# Designing a minibinder against a diguanylate cyclase

The target was a diguanylate cyclase from an unclassified Pseudoalteromonas.

Target sequence: MANRRCFDETLKSEIRRCARNKQSLSLIICDIDFFKRYNDNYGHQKGDDALKLVAKTLNQLCRREGDLAARYGGEEFAIILPLLKSAECHRFALLLQQKIALLNIVHSDSSVAKTITLSVGFYSAYPTKNTRPETIINNADAALYEAKETGRNKICQFFESN

Starting binder sequence: DLKKELEKLIAEAKELLKTATEEQKKKINKLIEVAEKIKNGEYEPKPKDTKGSYADSVEENGTIILTLRVPVKKGIYRYNSILIN

Predicted structure:
């Protein structure tokens, strides 16, 4: 799985490419729900095993050329999805949550499910030459924050209102 | 359990009606109608697309996708979605 530096570099290049070609770009940021509790209950080795399984699953979902799944932080993952619009990105996020549920990784200390789940934030845009990577990241992250605040195991979208 | 998920979707959709525009109310009420029929075992899937900012009901490849998008903060929706095979 790609690291944070590879993610940052790829996001910059995909923004420029999508802006030049007038194409959409979507970003997902997701986080493992109650992962500190998971590690406290099962130990860090089991936590590392769970991270590897989640990472493998996210990589397998990235089937199109230009898709990138990356480890963004300790328990956070990011997915760059060129050409996906808002509705398509939401369906990708639904499939993502279903595939994670199918891993059946038991999490007895989760408040939201019997197995590991993800909270998901996403943002979809048509970048321009002036679009900054930080803006796309911050918008997806704000949506992820609200997914956590509104109950976890949720999908939130940042959208631009006029 | 599908029944409980549908009950939660319906309850949240009814709450959203309190602040929805008349155009969005039609789409939210359609979502509620479809969800109630599925809950009661009375609905057969039909290919329809009822796009809206708050509520969609669509069928893709034999799967019904019910989607409610709830405004939870300025500029942010939370999705409540149910897939029915």
């Amino acid at each position: 799985m790609a690291n944070r530096r590879c993610f940052d570099e790829t996001l910059k290049s995909e923004i420029r490419r999508c802006a030049r070609n007038k194409q959409s770009l979507s970003l997902i940021i997701c986080d493992i729900d109650f992962f500190k509790r998971y590690n406290d209950n099962y130990g860090h080795q089991k936590g590392d095993d769970a991270l590897k399984l989640v990472a493998k699953t996210l990589n397998q979902l990235c089937r199109r050329e230009g898709d990138l799944a990356a480890r963004y932080g300790g328990e956070e993952f990011a997915i760059i999805l060129p050409l996906l619009k808002s509705a398509e990105c939401h369906r990708f996020a639904l499939l993502l949550q279903q595939k994670i549920a199918l891993l059946n990784i038991v999490h007895s200390d989760s408040s939201v499910a019997k197995t590991i789940t993800l909270s998901v934030g996403f943002y979809s845009a048509y970048p321009t030459k002036n679009t900054r990577p930080e803006t796309i990241i911050n918008n997806a992250d704000a949506a992820l924050y609200e997914a956590k605040e509104t109950g976890r195991n949720k999908i939130c979208q940042f959208f631009e209102s006029n | 359990d599908l029944k409980k998920e549908l009950e939660k979707l319906i309850a949240e959709a009814k709450e959203l009606l309190k602040t929805a525009t008349e155009e969005q109310k039609k789409k939210i009420n359609k979502l509620i109608e479809v969800a109630e029929k599925i809950k009661n075992g009375e609905y057969e899937p039909k290919p329809k697309d009822t796009k809206g900012s708050y509520a969609d009901s669509v069928e893709e490849n034999g799967t019904i996708i019910l989607t409610l998008r709830v405004p939870v903060k300025k500029g942010i929706y939370r999705y409540n979605s149910i897939l029915i095979n």

All structures and effects described here are predictions from a structural model, and none was measured.

## The binder's strands and the target's Arg91

The first design combined Glu60Ser, Val72Tyr and Leu83Thr. If these mutations were made, binding would probably be compromised. In the starting binder, Glu60 on the first strand formed a salt bridge with target Arg91, Val72 on the second rested against target Thr150, and Leu83 on the third against target Leu94. The mutations removed a charge, added bulk and shortened a hydrophobic side chain. The model could not place this variant reliably, and no single mutation could be blamed.

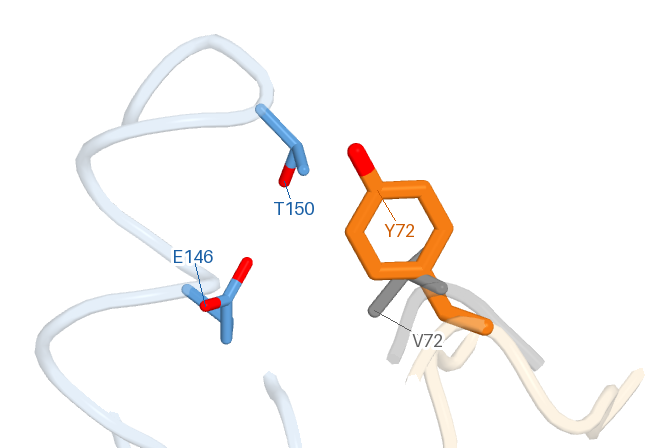
Val72Tyr is shown near target Glu146 and Thr150, with the old side chain in gray, the new one in orange and target residues in blue. Each close-up shows one of several predicted models, with close polar atoms joined by dashes; the text follows the consensus of the predictions, so the two can differ.

Incorporating Pro47Asp, Val58Glu and Tyr77Phe was predicted to boost affinity. Val58, on the first strand, had made no lasting contact, whereas Glu58 formed a salt bridge with target Arg91. Loop position 47 stayed clear of the target. On the third strand, Phe77 kept the tyrosine's backbone hydrogen bond to target Gln157 and its packing against target Phe159. The new charge pair was the likeliest source of the gain, though it was not tested alone. This design became the running best.

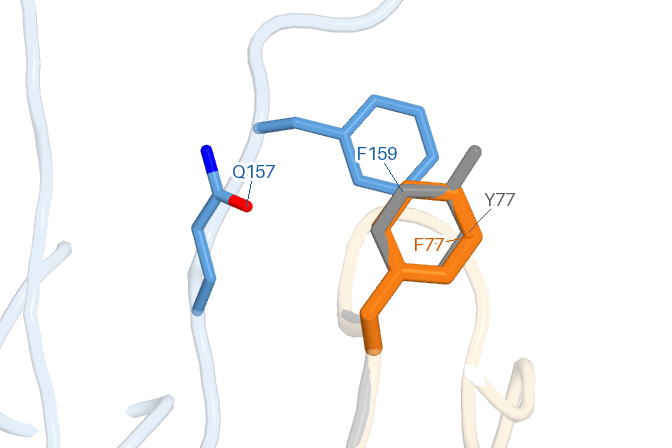
Tyr77Phe is shown with target Gln157 and Phe159.

Should the binder carry Glu58Ala, Lys73Arg and Phe77Met, its affinity would be expected to fall. Ala58 gave up the salt bridge and only grazed target Arg91. Arg73, on the second strand, kept the lysine's packing and salt bridge with target Glu146, and Met77 kept the contacts with target Gln157 and Phe159. Some packing shifted elsewhere, but the lost charge pair and the swap of a rigid ring for a flexible chain were plausible costs.

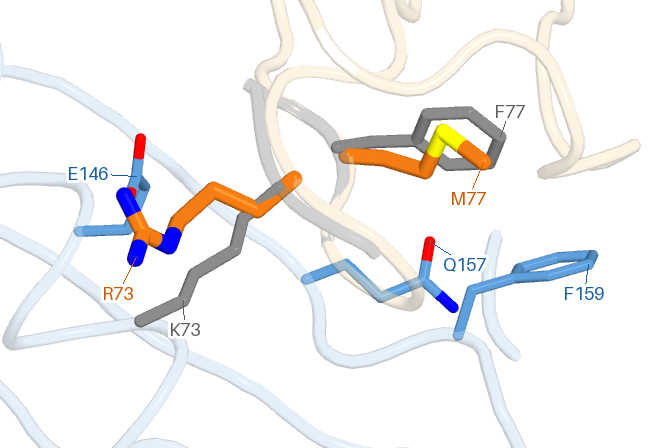
Phe77Met and Lys73Arg are shown with target Glu146, Gln157 and Phe159.

## The third strand and the helix behind the interface

According to the structural model, Ile76Thr, Arg78Lys and Ser81Ile together greatly decreased binding. All three lay on the binder's third strand. Ile76 had nestled among target Ala142, Ala143, Glu146, Cys156 and Phe158. Arg78 had lain against target Lys154 and Cys156, while Ser81 had hydrogen-bonded to target His90 and touched Leu94. No dependable binding arrangement emerged. Threonine brought a hydroxyl to a largely nonpolar site and isoleucine could not replace the serine's hydrogen bond, so either might have contributed.

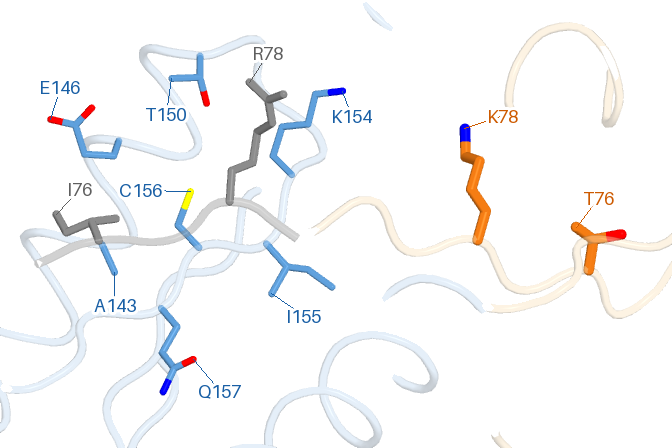
Ile76Thr and Arg78Lys are shown with the variant laid onto the earlier design's pose, near target residues including Ala143, Glu146, Lys154 and Cys156.

The predicted affinity conferred by Leu16Ala trailed that of the running best. Neither residue at this position in the binder's first helix made steady contact with the target, so the contacts did not explain the loss. The larger leucine may have helped support the binder's own fold.

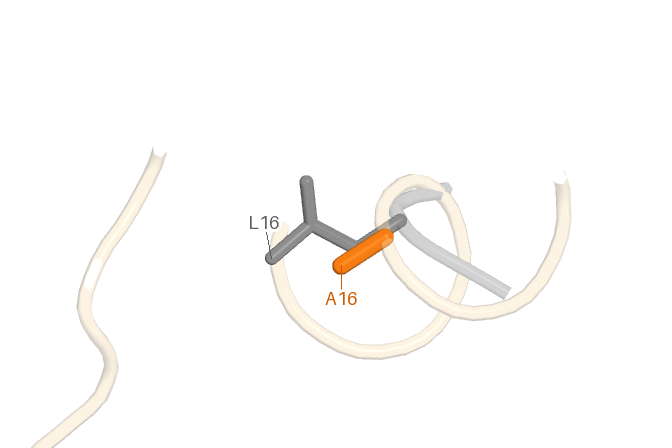
Leu16Ala is shown, with no target residue close enough to be drawn.

If Ile76Leu were made, binding would probably be weakened. Leucine still touched target Ala142, Ala143, Glu146 and Phe158, but no longer Cys156. Binder Val72 shifted from target Thr150 to Glu146, and new contacts from the binder's loop residues Asp49 and Lys51 did not compensate. Leucine and isoleucine are the same size but branch at different carbons, which suggested that shape mattered here. Isoleucine's branch next to the backbone also suits a strand.

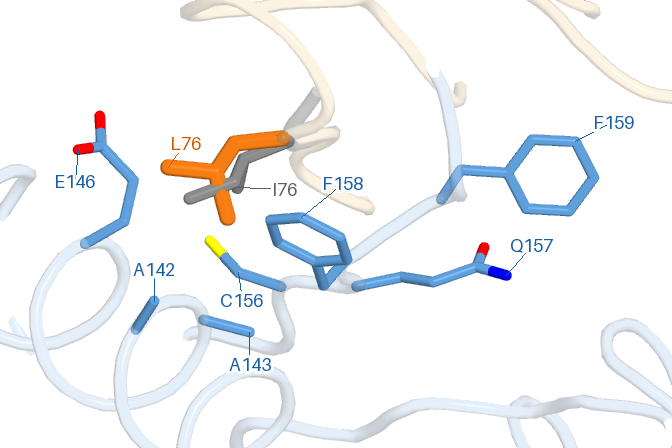
Ile76Leu is shown among target residues including Ala142, Ala143, Glu146, Cys156 and Phe158.

Incorporating Glu60Arg, Lys73Met and Tyr79Glu was predicted to reduce affinity sharply. Binder Glu60 and Lys73 had formed salt bridges with target Arg91 and Glu146, respectively. Tyr79, on the third strand, had packed against target His90, Phe122, Ile155 and Gln157, hydrogen-bonding to Gln157 and, through its backbone, to Ile155. The model found no convincing placement for the variant. Each mutation offered a possible reason: a positive charge facing an arginine, a lost partner for a glutamate, and a carboxylate where an aromatic ring had been.

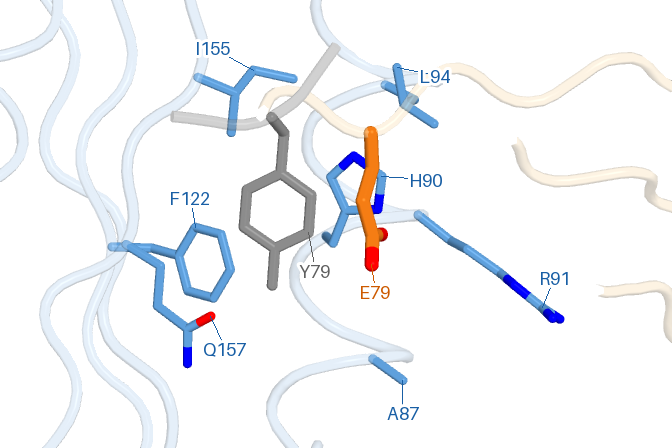
Tyr79Glu is shown with the variant laid onto the earlier design's pose, near target residues including His90, Phe122, Ile155 and Gln157.

Should the binder carry Ile76Gly alone, its affinity would be expected to fall steeply. Glycine left no side chain to fill the space between the target's helix at Ala142 and its strand at Cys156 and Phe158, and the complex could no longer be modelled with confidence. Glycine also makes a backbone more flexible, so it may have loosened the strand as well as emptying the pocket.

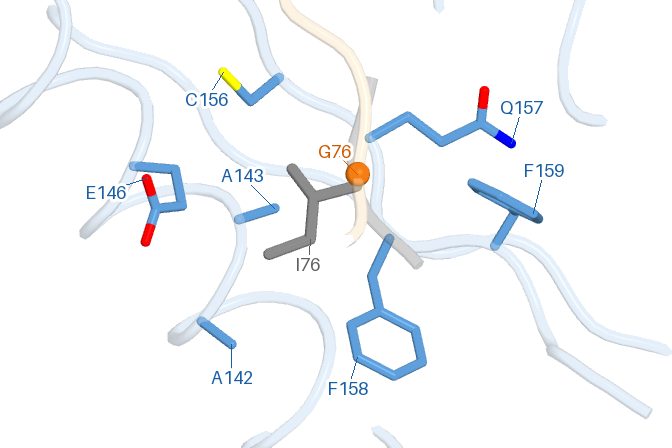
Ile76Gly is shown with the variant laid onto the earlier design's pose, near target residues including Ala142, Ala143, Cys156 and Phe158.

According to the structural model, the combination of Val72Ile, Ile76Ala and Tyr79Met greatly decreased binding. It enlarged the residue that had touched target Thr150, shrank the one in the pocket by target Phe158, and removed the ring and hydroxyl that had met target His90, Phe122 and Gln157. The variant's position on the target was uncertain. An underfilled pocket would agree with the glycine result, but the other mutations could have shared the responsibility.

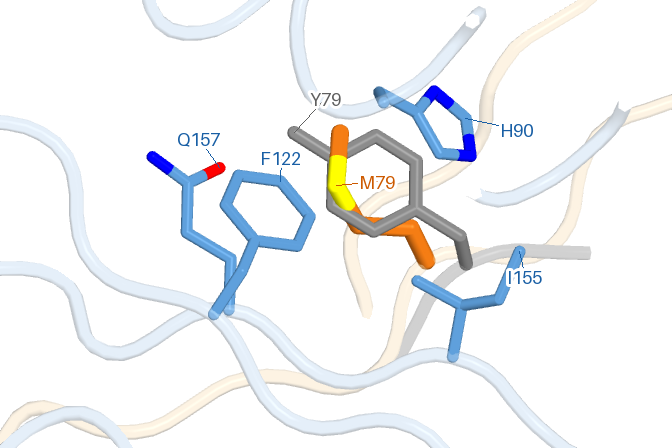
Tyr79Met is shown with target His90, Phe122, Ile155 and Gln157.

## Along the target's strand from Ile155 to Phe159

The predicted affinity conferred by Phe77His trailed that of the running best. Histidine kept both the backbone hydrogen bond to target Gln157 and the packing against target Phe159, and binder Leu83 gained a contact with target Gln98. Since the partners of position 77 were unchanged, the difference may have lain in the quality of the packing: histidine's smaller, more polar ring is a less hydrophobic neighbor for a phenylalanine.

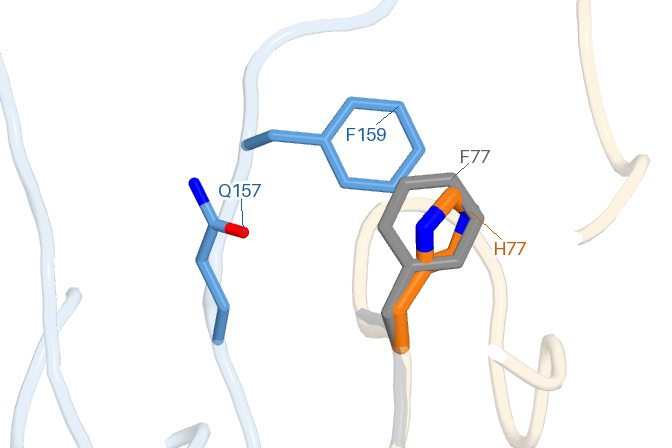
Phe77His is shown with target Gln157 and Phe159.

If Phe77Tyr were made, binding would probably be about the same. This return to the starting residue preserved the contacts with target Gln157 and Phe159. The binder's loop residues Lys48 and Asp49 also reached the target around Lys85 to Ala87, without evident benefit. Either six-membered ring seemed to serve, which suggested that the earlier gain had come from Val58Glu or Pro47Asp. The running best kept Phe77.

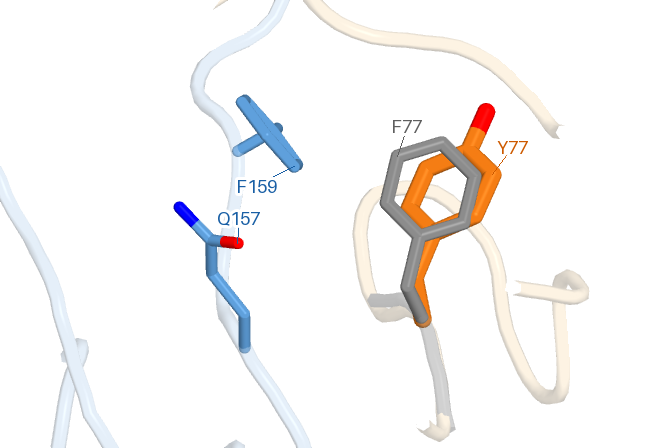
Phe77Tyr is shown with target Gln157 and Phe159.

Incorporating Ile76Trp was predicted to reduce affinity severely. Isoleucine had fitted against target Ala142, Ala143, Glu146, Cys156 and Phe158, but with tryptophan the model settled on no trustworthy complex. The double ring was probably too large for that space. Together with the glycine and leucine results, this pointed to a pocket selective for both size and shape.

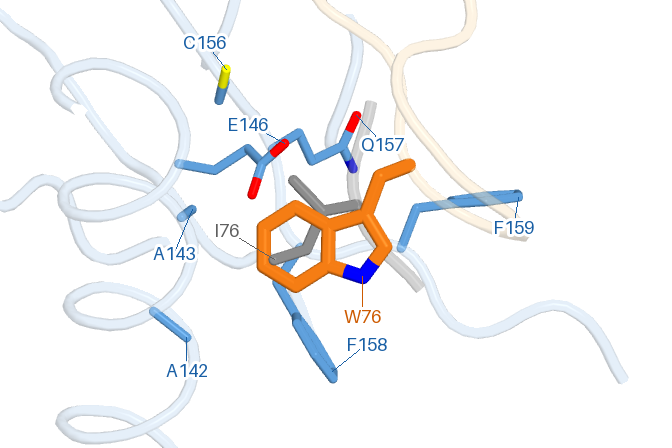
Ile76Trp is shown among target residues including Ala142, Ala143, Glu146, Cys156 and Phe158.

Should the binder carry Glu58Lys, Phe77Leu and Tyr79Phe, its affinity would be expected to fall. Lys58 replaced the salt bridge to target Arg91 with a close approach of like charges. Leu77 kept the contacts with target Gln157 and Phe159. Phe79 retained the tyrosine's packing and its backbone bond to target Ile155 but, lacking the hydroxyl, lost the hydrogen bond to Gln157. Repulsion and the missing bond were both plausible costs, though this design could not separate them.

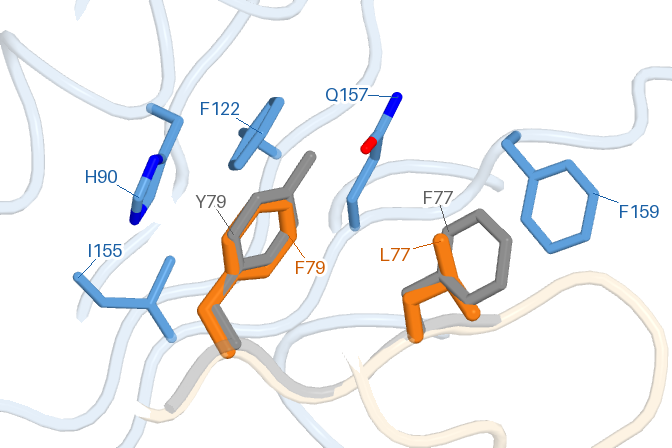
Tyr79Phe and Phe77Leu are shown with target His90, Phe122, Ile155, Gln157 and Phe159.

## The binder's helices and loop, and the target's Lys154

According to the structural model, Lys30Glu greatly increased binding. Lys30, on the binder's second helix, had made no steady contact, whereas Glu30 formed a salt bridge with target Lys154. Elsewhere, binder Lys46 paired with target Glu146, binder Leu83 reached target Leu95, and binder Asn85 hydrogen-bonded to target Gln98, while binder Ile76 lost touch with target Ala143. Reversing the charge apparently let the helix approach a positive part of the target and the binder settle more favorably. This design became the running best.

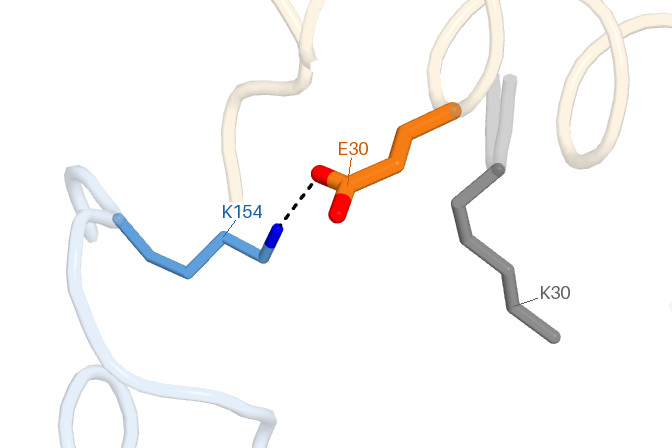
Lys30Glu is shown with target Lys154, with the old binder laid onto the new pose.

The predicted affinity conferred by Glu15Lys roughly equalled that of the running best. This too reversed a charge, but in the binder's first helix, where neither glutamate nor lysine engaged the target. With no partner across the interface, the charge seemed to matter little, and the running best retained Glu15.

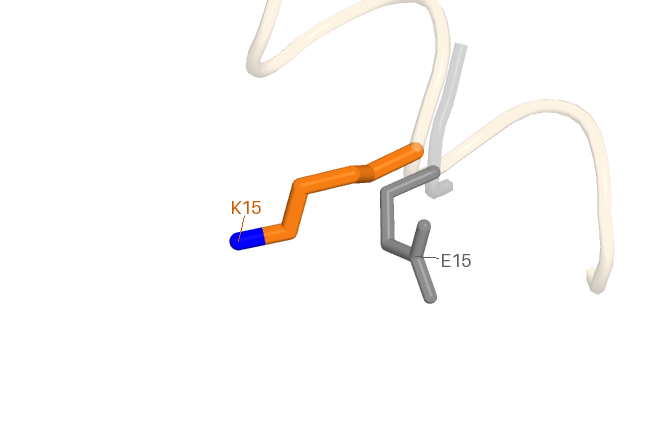
Glu15Lys is shown, with no target residue near enough to be drawn.

If Leu16Ala, Lys48Gly and Asn80His were made together, binding would probably be badly compromised. Binder positions 16 and 48 made no steady target contact before or after. Asn80, on the third strand, had brushed target Lys154, and His80 did not. The salt bridges from binder Glu30 to target Lys154 and from binder Lys46 to target Glu146 both disappeared, and a new hydrogen bond from binder Arg78 to target Thr150 did not make up for them. Leu16Ala had already been unfavorable alone, and His80 may also have disturbed the pairing at Lys154.

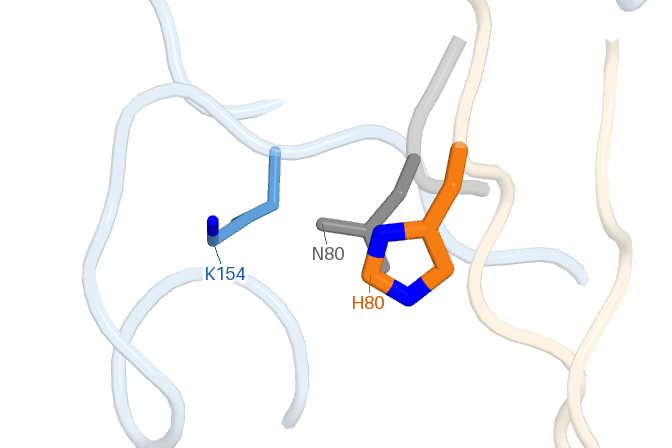
Asn80His is shown with target Lys154.

Incorporating Glu15Lys, Glu44Lys and Lys48Gly was predicted to boost affinity. None of these positions, one in the binder's first helix and two in a loop, held a contact with the target before or after. Binder Ile76 regained target Ala143 and binder Leu83 lost target Leu95, small shifts that did not explain the gain. Since Glu15Lys had been neutral alone, the loop mutations or the combination were more likely responsible. This design became the running best.

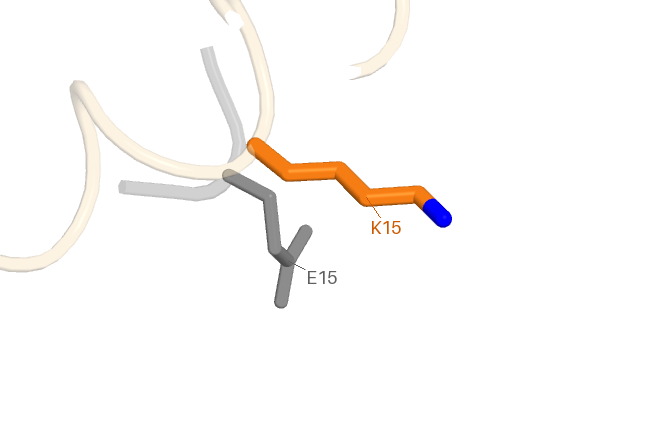
Glu15Lys is shown, with no target residue within drawing distance.

## What the target wants from a binder

That last design was the best overall and was predicted to bind far better than the starting binder. It carried Glu15Lys, Lys30Glu, Glu44Lys, Pro47Asp, Lys48Gly, Val58Glu and Tyr77Phe.

Final binder sequence: DLKKELEKLIAEAKKLLKTATEEQKKKINELIEVAEKIKNGEYKPKDGDTKGSYADSEEENGTIILTLRVPVKKGIFRYNSILIN

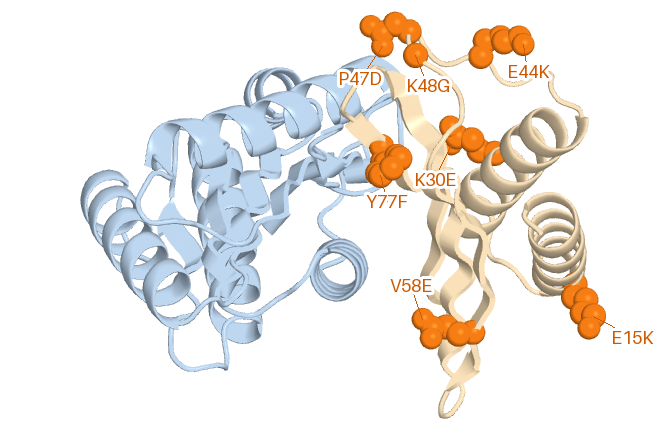
The final complex is shown with the target in pale blue, the binder in pale orange and the side chains that differ from the start as orange spheres.

The predictions favored an interface built on strand pairing, with the backbones of binder Gly75, Phe77 and Tyr79 hydrogen-bonded to target Phe159, Gln157 and Ile155, respectively. Along that strand they favored isoleucine at 76, in the pocket by target Ala142, Cys156 and Phe158, and phenylalanine or tyrosine at 77, against target Phe159. Tyrosine at 79 supplied both a ring and a hydroxyl, although it was only ever replaced alongside other mutations.

Around this core, the predictions favored complementary charges: binder Glu30 for target Lys154, which gave the clearest single gain, binder Glu58 for target Arg91, and binder Lys46 and Lys73 for target Glu146. Further support in the final model came from binder Ser81 and Asn85, hydrogen-bonded to target His90 and Gln98, and from binder Glu23 and Lys26, bonded to the backbone of target Lys114 and Val112.

The predictions argued against a smaller, bulkier or differently branched side chain at binder position 76, histidine at 77 and lysine at 30. They also disfavored trimming binder Leu16, even though it lay away from the target, and, on the weaker evidence of combined mutations, placing a positive charge opposite target Arg91.